# Recognition of ribonuclease P protein component 2 by an antibody Fv

A leucine lies exposed on a helix of ribonuclease P protein component 2 from the DPANN group of archaea, its hydrophobic side chain next to a charged glutamate. This helix and the nearby loops form the site for an antibody Fv. All structures and effects described here are predicted by computation, and none has been checked by experiment.

Target: MKIKPMLPSLKEKKRYISFEIVSKEKFSADETAEAVNSSVLELLGTLETGKAGILFLKDKFQNNAGVVKTGHRYVDKVRTALALIKNIDNRDVVFRTRIVSGTLKKAINKFNEIKRTER

Starting Fv: VH: QVQLVQSGPEVKKPGASVKVSCKASGYTSTTRIYSWVRQAPGQGLEWLGWILRRFGATNYAQKFQGRVTMTTDTSTSTASMELRSLRSDDTAVYYCARVIPQLTGEGPGSIKFYSDPWGQGTLVTVSS VL: DIQMTQSPVSLSASVGDRVTITCRASQSIGNALNWYQQKPGRAPKLLIYYASSLQTGGPSRFSGRGSETEFSLTISSLQPEDFATYYCQQGTGNGSTFGQGTKLEIK

Structure prediction before any mutation:
């Protein structure tokens, strides 16, 4: 595998992926975090995961909706890792990306606006 | 709850290979990451490596690189470790363990792990 | 490679004693330090993860402290069932290394 160079003077841009879990079941932040973290590691391996700056924001997870922070170069890979999660504890799920944003505030605000509009 | 049940004890001659299996049971979610650790009689714990189940990605301790192969079989929820070219100092109890990851979001290398649960262990004896 | 140095190698103590076991990492590992208890003839069992988090169902007399390179495990009031060997483990993404172990004998 070819390792892409990272210039020390460049600041890594961050993105926030707002997602929802489509399921009949409600899931806890802890079990969702384990599923997300494991899927990312399975897809990217330890080397790429170590570069990606990935964080599941447990304190923002409720009602099957949440946010994952990642380096901007890894957005598509993280979205793929989320989509690969087919169950949590043998309960069927579909992860659906809603919004990708450059700031946490926008990801949270736009997700909340979409949720209100859908109901 | 996840339980890890390992294959039975093995007696091998120097130069042979051994394959130890580890089956996840009593578990509704599939164990995704397995670690292998051994303990020679009267000695401490020695890490051999770990495998991520979905794509079979492995990370082997340098000491075992070239002698160890780790695999998974999703259909049977089983992880296996094969150690080749056995020597008498490979006599040990071999453990599998489930690995729980956490990603911290901070810079390169911001991954941490712990292992829980562990299998019961498999004694491999290498003697003439 | 990150080397983990445990001390003491062994110790004897009486029931009711306060016992502290230390673990030092050769470079900073943040809080990625785990403690395992192993009784004779048994598999290791997770006791403390990420320096200070007690595993569910673990006795409250066990506590962990530390960060970066220096860590300790404390048993506040030693019980007969605490006879075991204790291992620290660095849990970073750069391999997985264990301390040499501390054998705790109760007399």
């Amino acid at each position: 595998m070819k390792i892409k160079p990272m210039l020390p003077s460049l600041k890594e841009k961050k993105r926030y992926i707002s997602f929802e879990i489509v399921s009949k079941e409600k899931f806890s932040a802890d079990e969702t975090a384990e599923a997300v973290n494991s899927s990312v590691l399975e897809l990217l391996g330890t080397l790429e995961t170590g570069k990606a700056g990935i964080l599941f924001l447990k304190d923002k997870f409720q009602n099957n909706a949440g946010v994952v922070k990642t380096g901007h170069r890894y957005v598509d890979k993280v979205r793929t890792a989320l989509a690969l999660i087919k169950n949590i504890d043998n309960r069927d799920v579909v992860f659906r990306t809603r919004i990708v944003s450059g700031t946490l505030k926008k990801a949270i605000n736009k997700f909340n606006e979409i949720k209100r509009t859908e109901r | 709850q996840v339980q890890l049940v390992q294959s039975g004890p093995e007696v091998k001659k120097p130069g042979a290979s051994v394959k130890v299996s580890c089956k996840a049971s009593g578990y509704t979610s599939t164990t995704r990451i397995y670690s292998w650790v051994r303990q020679a009689p009267g000695q401490g714990l020695e890490w051999l490596g770990w495998i991520l189940r979905r794509f079979g990605a492995t990370n082997y301790a340098q000491k075992f690189q070239g002698r160890v192969t780790m695999t998974t079989d999703t259909s049977t929820s089983t992880a296996s470790m094969e150690l080749r070219s056995l020597r008498s100092d490979d006599t040990a109890v071999y453990y599998c363990a489930r690995v729980i990851p956490q990603l911290t979001g901070e810079g390169p290398g911001s991954i941490k792990f712990y292992s829980d649960p562990w299998g019961q262990g498999t004694l491999v004896t290498v003697s003439s | 490679d990150i080397q983990m140095t445990q001390s003491p190698v062994s110790l004897s103590a009486s029931v009711g004693d306060r016992v502290t076991i230390t673990c030092r990492a050769s470079q900073s590992i943040g809080n990625a330090l785990n403690w395992y208890q192993q009784k004779p003839g048994r598999a290791p069992k997770l006791l403390i993860y990420y320096a200070s988090s007690l595993q569910t169902g673990g006795p409250s007399r066990f506590s962990g402290r530390g960060s970066e390179t220096e860590f300790s495990l404390t048993i506040s009031s030693l019980q007969p069932e605490d006879f075991a060997t204790y291992y620290c483990q660095q849990g970073t993404g750069n391999g997985s290394t264990f301390g040499q172990g501390t054998k705790l004998e109760i007399k």

Antibody residues carry the label VH or VL and are numbered sequentially along each chain; unlabelled residues belong to the target. Each variant is compared with its parent, the best design up to that point.

## 1. VH positions 29 and 103

VH p.Ser29Arg with VH p.Leu103Tyr is predicted to diminish binding sharply, so the starting Fv remains the parent. VH Leu103 rests against Asn37, Val40, Leu41, Thr49 and Ile54. Tyrosine adds a hydrogen bond to the Asn37 backbone but gives up Val40 and Leu41, while VH Pro101 and VH Ile111 also lose their packing against Leu41. The ring may be too bulky for this largely nonpolar patch. However, the arginine forfeits the backbone hydrogen bond from VH Ser29 to Asp89, so either mutation could contribute.

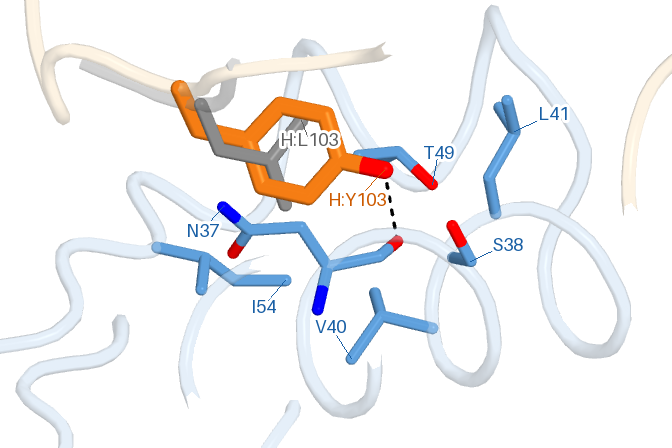
VH p.Leu103Tyr beside target Asn37, Val40, Leu41, Thr49 and Ile54, with the old side chain gray, the new one orange and target residues blue. Dashes in these pictures mark polar contacts in a single prediction; a bond that most other predictions lack is treated as absent in the text.

## 2. VH positions 29 and 105

With VH p.Ser29Leu and VH p.Gly105Val, computed binding goes down, and neither is kept. The bond to Asp89 is again lost. VH Gly105 pairs backbone to backbone with Ile54, whereas valine only grazes that loop and the bond passes to VH Thr104. Glycine may permit a local conformation that a branched residue adopts less easily.

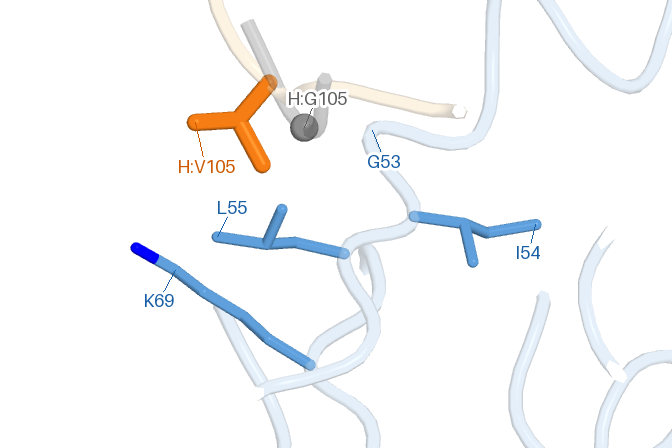
VH p.Gly105Val near target Gly53, Ile54 and Leu55.

## 3. VH positions 33, 99 and 113

The combination of VH p.Ile33His, VH p.Val99Glu and VH p.Phe113Leu is disfavored by the calculation and set aside. Histidine reaches Glu42, but the leucine largely loses the contact that VH Phe113 makes with Leu41. VH Arg54 trades its backbone hydrogen bond to Glu42 for a salt bridge and leaves Leu84. The new glutamate finds no lasting partner, and its charge may suit this acidic site poorly.

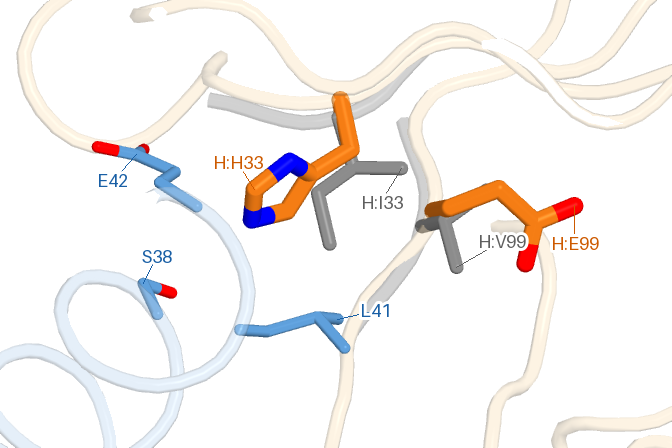
VH p.Ile33His and VH p.Val99Glu with target Ser38, Leu41 and Glu42.

## 4. VH position 55 and VL position 94

VH p.Phe55Arg and VL p.Asn94Asp together are predicted to boost binding, and this variant becomes the parent. Like phenylalanine, arginine lies against Glu42 and Leu43, but it extends to Leu44 and Gly45 and forms hydrogen bonds with the backbone of Leu43 and Leu44. Its guanidinium group is well suited to exposed carbonyls near a helix end.

The Fv also shifts, bringing the backbone of the first VH loop into hydrogen bonds with Ser38, Asn87 and Asp89. VL position 94 has no persistent target contact before or after, which makes the arginine the likelier cause, although its effect is not isolated.

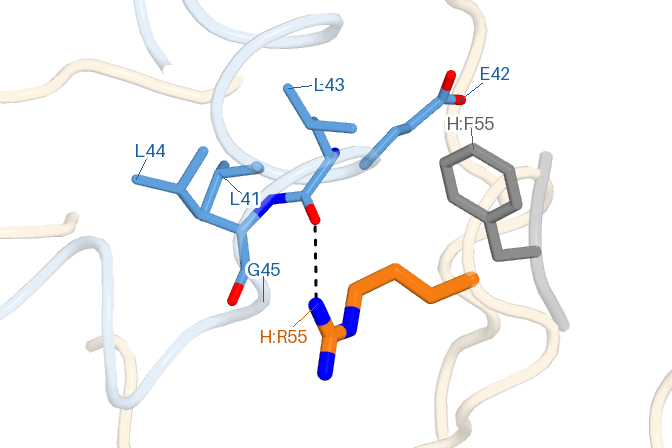
VH p.Phe55Arg alongside target Glu42, Leu43, Leu44 and Gly45.

## 5. VH position 52

The modelled interface improves with VH p.Leu52Phe, which is carried forward. Both side chains lie against Leu41 and Glu42, so the broad, rigid ring probably covers the same surface better. Nearby, VH Arg32 settles against Ala35 and Ser38, while VH Thr28 loses backbone bonds to Asp89 and Asn90.

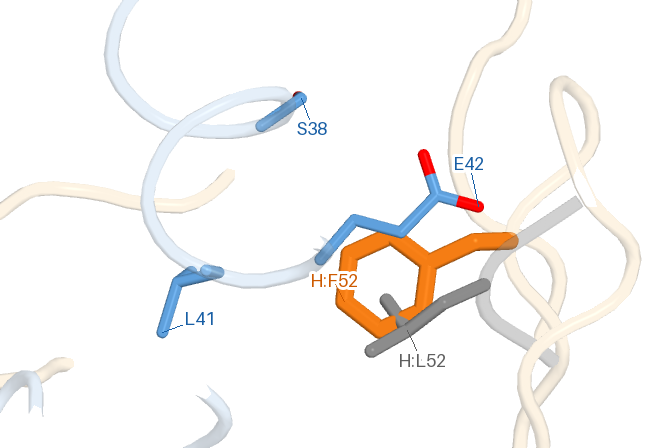
VH p.Leu52Phe with target Ser38, Leu41 and Glu42, the old binder superimposed on the new pose.

## 6. VH positions 30, 57 and 99

With VH p.Thr30Asn, VH p.Ala57Asn and VH p.Val99Thr, computed binding goes up, and all three enter the parent. Where VH Thr30 simply leans on Asp89, asparagine forms hydrogen bonds with its side chain and backbone. VH Asn57 bonds to the backbone of Glu42, a residue that alanine scarcely reaches, and VH Ser29 gains a bond to Asn90. VH Thr99 drops valine's faint contact with Glu34. The short amides plausibly help by meeting polar partners already close at hand, but the credit cannot be divided.

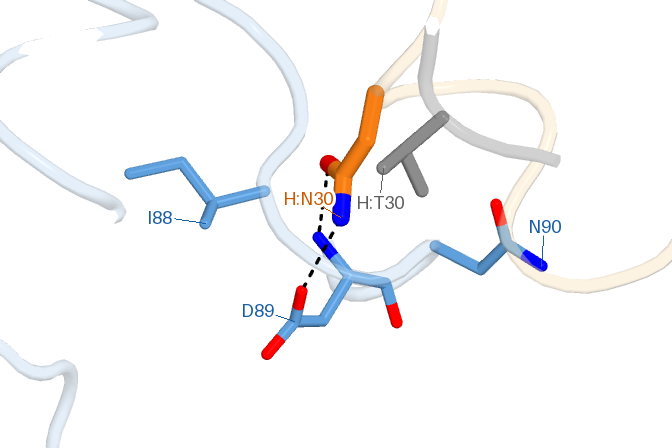
VH p.Thr30Asn next to target Ile88, Asp89 and Asn90.

## 7. VH position 27

VH p.Tyr27Ser leaves computed binding essentially unchanged, and the parent keeps tyrosine. Serine preserves the contact with Asp89 and adds a hydrogen bond to it. That bond may only offset the loss of the ring or of bonds to water.

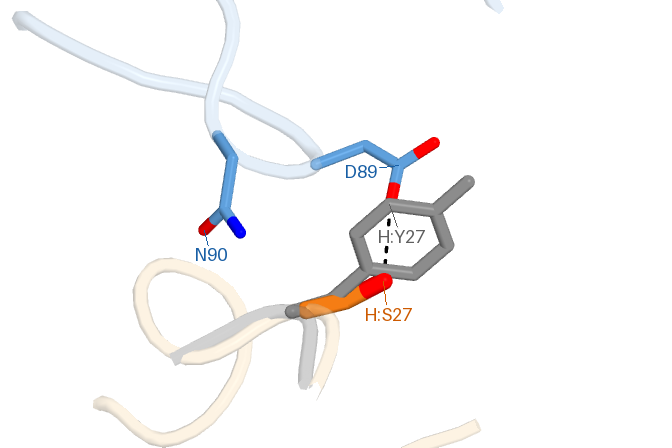
VH p.Tyr27Ser beside target Asp89 and Asn90.

## 8. VH positions 28, 52 and 98

With VH p.Thr28Val, VH p.Phe52Arg and VH p.Arg98Ile, the modelled interface deteriorates severely, and the parent stands. Isoleucine cannot replace the salt bridge from VH Arg98 to Glu34, and valine loses the backbone bond from VH Thr28 to Asn90. VH Arg52 still meets Leu41 and Glu42 and bonds to the Ser38 backbone, but it places a charge beside a hydrophobic side chain. Each change is a plausible liability.

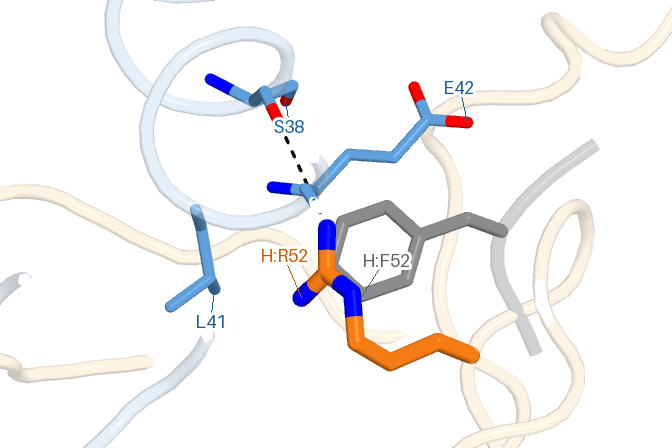
VH p.Phe52Arg near target Ser38, Leu41 and Glu42.

## 9. VH position 57

VH p.Asn57Tyr is predicted to diminish binding and is not retained. Tyrosine rests against Glu42 without making asparagine's hydrogen bond to its backbone, and the bond from VH Ser29 to Asn90 also disappears. This single mutation suggests that a well-placed polar group is worth more here than added surface.

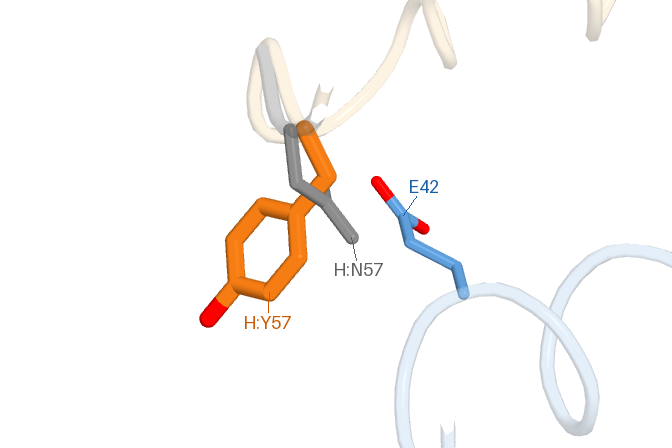
VH p.Asn57Tyr beside target Glu42.

## 10. VH position 52

On introducing VH p.Phe52Met, computed binding goes down, so phenylalanine stays. Methionine also contacts Leu41 and Glu42, while a backbone hydrogen bond to Glu42 moves from VH Arg55 to VH Arg54. Since leucine and methionine both fall short of phenylalanine, shape appears to matter as well as hydrophobicity.

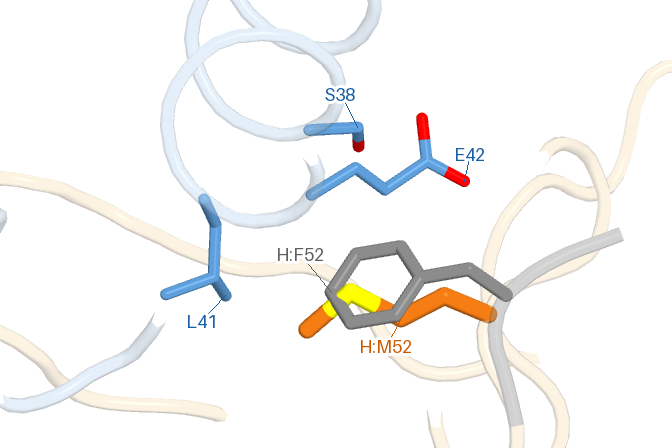
VH p.Phe52Met with target Ser38, Leu41 and Glu42.

## 11. VH positions 32, 101 and 103

The variant bearing VH p.Arg32Tyr, VH p.Pro101Arg and VH p.Leu103Asp is strongly disfavored by the calculation and discarded. In the parent, VH Arg32 lies against Ala35 and Ser38 and bonds to the Asn87 backbone, while VH Pro101 and VH Leu103 between them cover Val40, Leu41 and Ile54. The variant cannot be placed reliably on the target, so its contacts are unknown. Putting charges against that nonpolar surface is one possible cause.

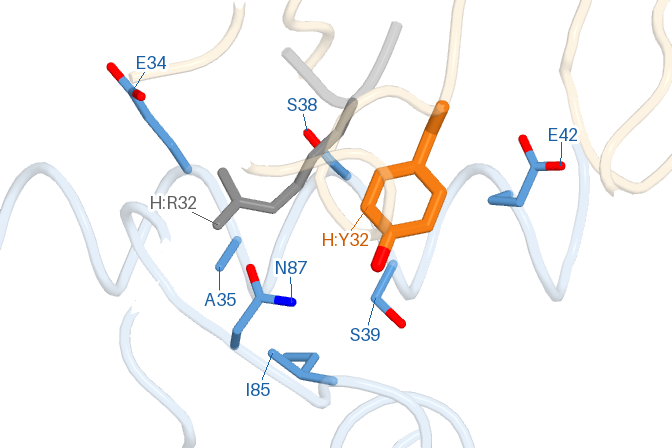
VH p.Arg32Tyr with target residues including Ala35, Ser38 and Asn87.

## 12. VH positions 98, 101 and 105

VH p.Arg98His, VH p.Pro101Leu and VH p.Gly105Phe are together predicted to diminish binding greatly, and none is kept. The salt bridge to Glu34 and the backbone bond to Ile54 both vanish. Leucine retains proline's contacts with Asn37 and Leu41 but not Ser38, and phenylalanine merely brushes Lys69. The Fv shifts and loses hydrogen bonds to Ser39, Asn87 and Asn90. Replacing both a proline and a glycine may reshape the third VH loop.

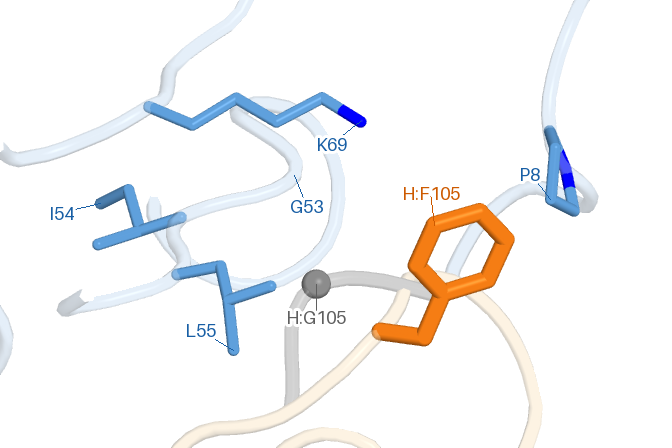
VH p.Gly105Phe near target Gly53, Ile54, Leu55 and Lys69.

## 13. VH positions 30 and 33

With VH p.Asn30Lys and VH p.Ile33Gln, the modelled interface deteriorates, leaving the parent in place. Although opposite in charge to Asp89, lysine loses asparagine's hydrogen bonds to it and only skims Asn90. Glutamine gives up isoleucine's light contacts with Ser38 and Leu41, and VH Trp50 comes away from Leu41. Reach and geometry may count for more than charge beside Asp89, though the two mutations are not tested separately.

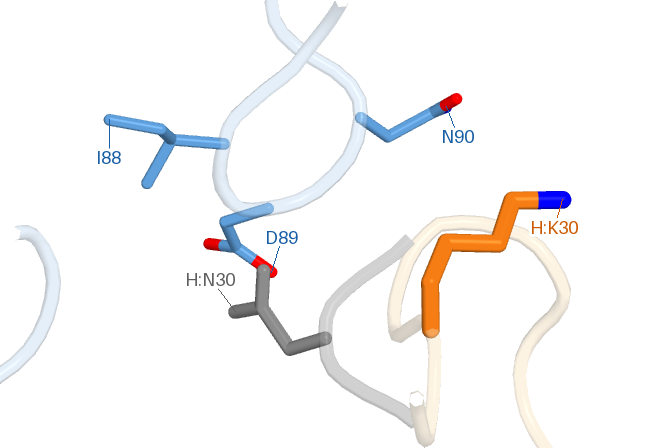
VH p.Asn30Lys next to target Ile88, Asp89 and Asn90.

## 14. VH position 110

VH p.Ser110Thr is about neutral in the calculation and is not adopted. Threonine, larger by a methyl group, sits more closely against Gly50 than serine does, but this small contact appears to add little.

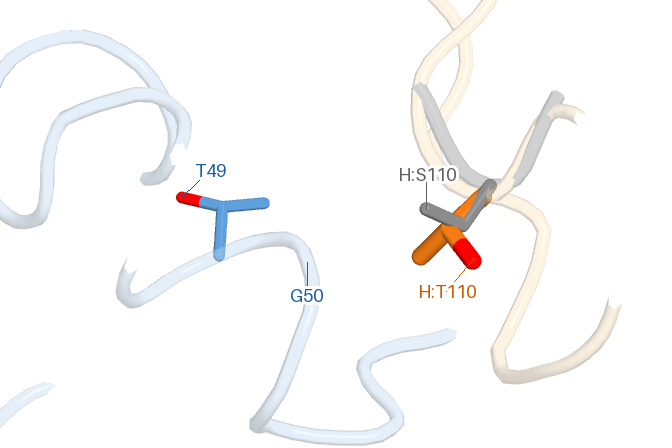
VH p.Ser110Thr beside target Thr49 and Gly50.

## 15. VH positions 52, 100 and 103

With VH p.Phe52Tyr, VH p.Ile100Val and VH p.Leu103Met, computed binding goes down, and the parent is retained. Each position keeps its partners: tyrosine meets Leu41 and Glu42, valine meets Glu34, and methionine meets Asn37, Val40, Thr49 and Ile54. VH Pro101 even gains a backbone hydrogen bond to Asn37. The contacts do not explain the decline.

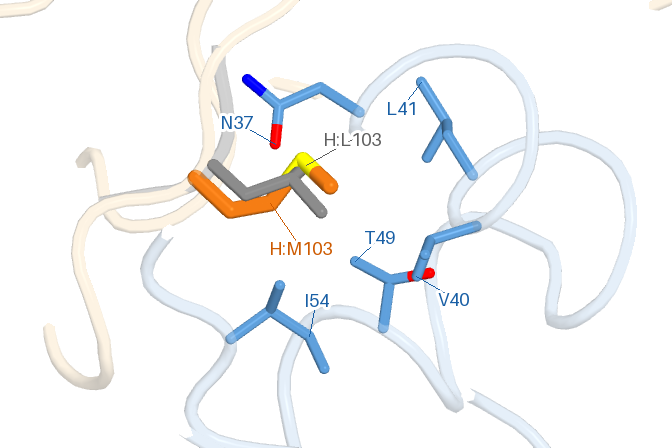
VH p.Leu103Met among target Asn37, Val40, Leu41, Thr49 and Ile54.

## 16. VH position 104

After VH p.Thr104Val, predicted binding holds roughly steady, and threonine stays. These similarly shaped side chains both make only glancing contact with Ile54 and Leu55, so the hydroxyl seems dispensable.

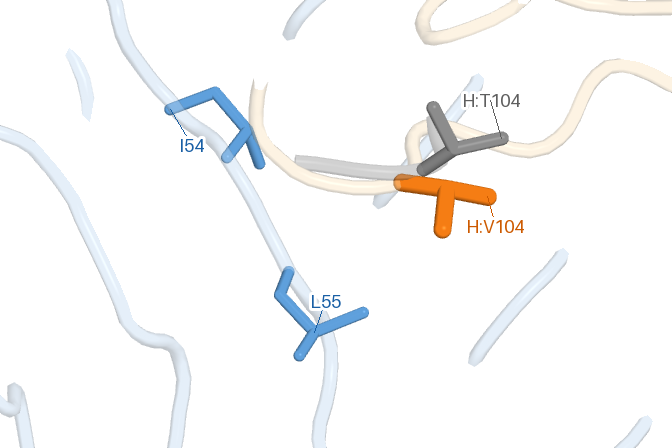
VH p.Thr104Val near target Ile54 and Leu55.

## 17. VH positions 32, 103 and 104

The combination of VH p.Arg32Met, VH p.Leu103Tyr and VH p.Thr104Phe is disfavored by the calculation and dropped. Methionine loses arginine's contacts with Ala35, Ser38 and Asn87, and phenylalanine finds no stable partner. Tyrosine bonds to the backbone of Asn37 and Leu41 but, as in variant 1, no longer lies against Val40. New hydrogen bonds here and in the first VH loop apparently do not repay the losses.

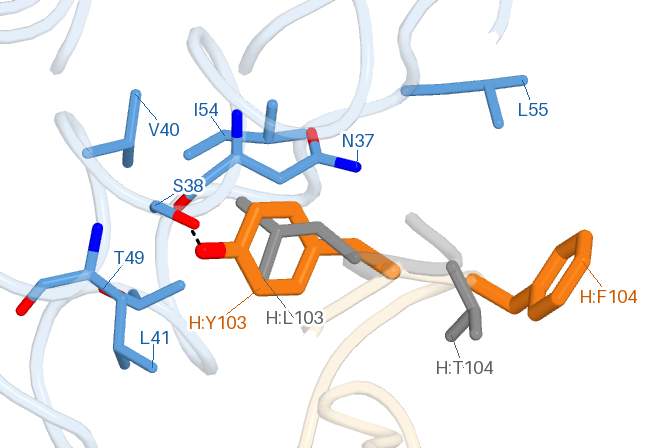
VH p.Leu103Tyr and VH p.Thr104Phe with target Asn37, Val40, Leu41, Thr49, Ile54 and Leu55.

## The resulting Fv

The best design is variant 6, which carries VH p.Thr30Asn, VH p.Leu52Phe, VH p.Phe55Arg, VH p.Ala57Asn, VH p.Val99Thr and VL p.Asn94Asp. Its predicted binding is far better than that of the starting Fv, and its interface is modelled with confidence.

Final Fv: VH: QVQLVQSGPEVKKPGASVKVSCKASGYTSNTRIYSWVRQAPGQGLEWLGWIFRRRGNTNYAQKFQGRVTMTTDTSTSTASMELRSLRSDDTAVYYCARTIPQLTGEGPGSIKFYSDPWGQGTLVTVSS VL: DIQMTQSPVSLSASVGDRVTITCRASQSIGNALNWYQQKPGRAPKLLIYYASSLQTGGPSRFSGRGSETEFSLTISSLQPEDFATYYCQQGTGDGSTFGQGTKLEIK

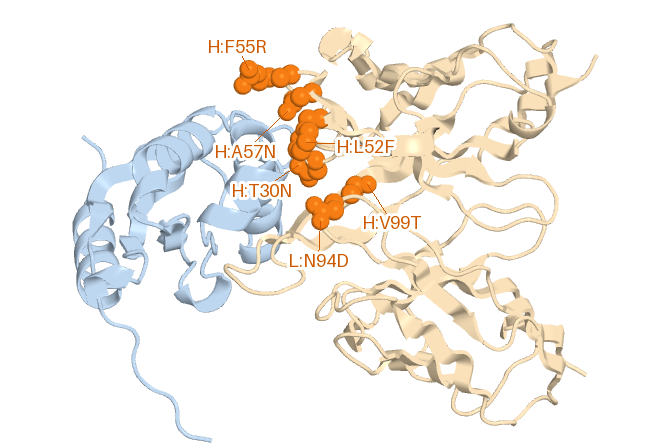
The whole final complex, with the target pale blue, the Fv pale orange and side chains that differ from the start shown as orange spheres.

## What this target wants from a binder

The predictions favor an interface carried by VH, with closely fitted hydrophobic residues at its center. VH Trp50, VH Phe52, VH Pro101 and VH Ile111 surround Leu41, while VH Leu103 covers Val40 and Ile54. The clearest preference is at VH position 52, where phenylalanine outperforms both leucine and methionine in single mutations.

Around this center, the predictions favor arginines near the helix glutamates. VH Arg98 forms a salt bridge with Glu34 and VH Arg54 with Glu42. VH Arg55 also lies against Glu42, although its initial bonds to Leu43 and Leu44 are absent from the final model. Short polar side chains suit the rim, with VH Ser29 and VH Asn30 at the Asp89–Asn90 loop and VH Asn57 at the Glu42 backbone. VH Arg32 links the helix to Asn87, and VH Gly105 supplies the backbone pairing with Ile54.

The calculations argue against tyrosine or aspartate at VH position 103, larger residues at VH positions 29, 30, 57 and 105, and replacement of VH Arg32, VH Arg98 or VH Pro101. Except at VH position 57, these cautions rest on combined mutations. VH positions 27, 104 and 110 tolerate the substitutions tried, with no clear predicted gain.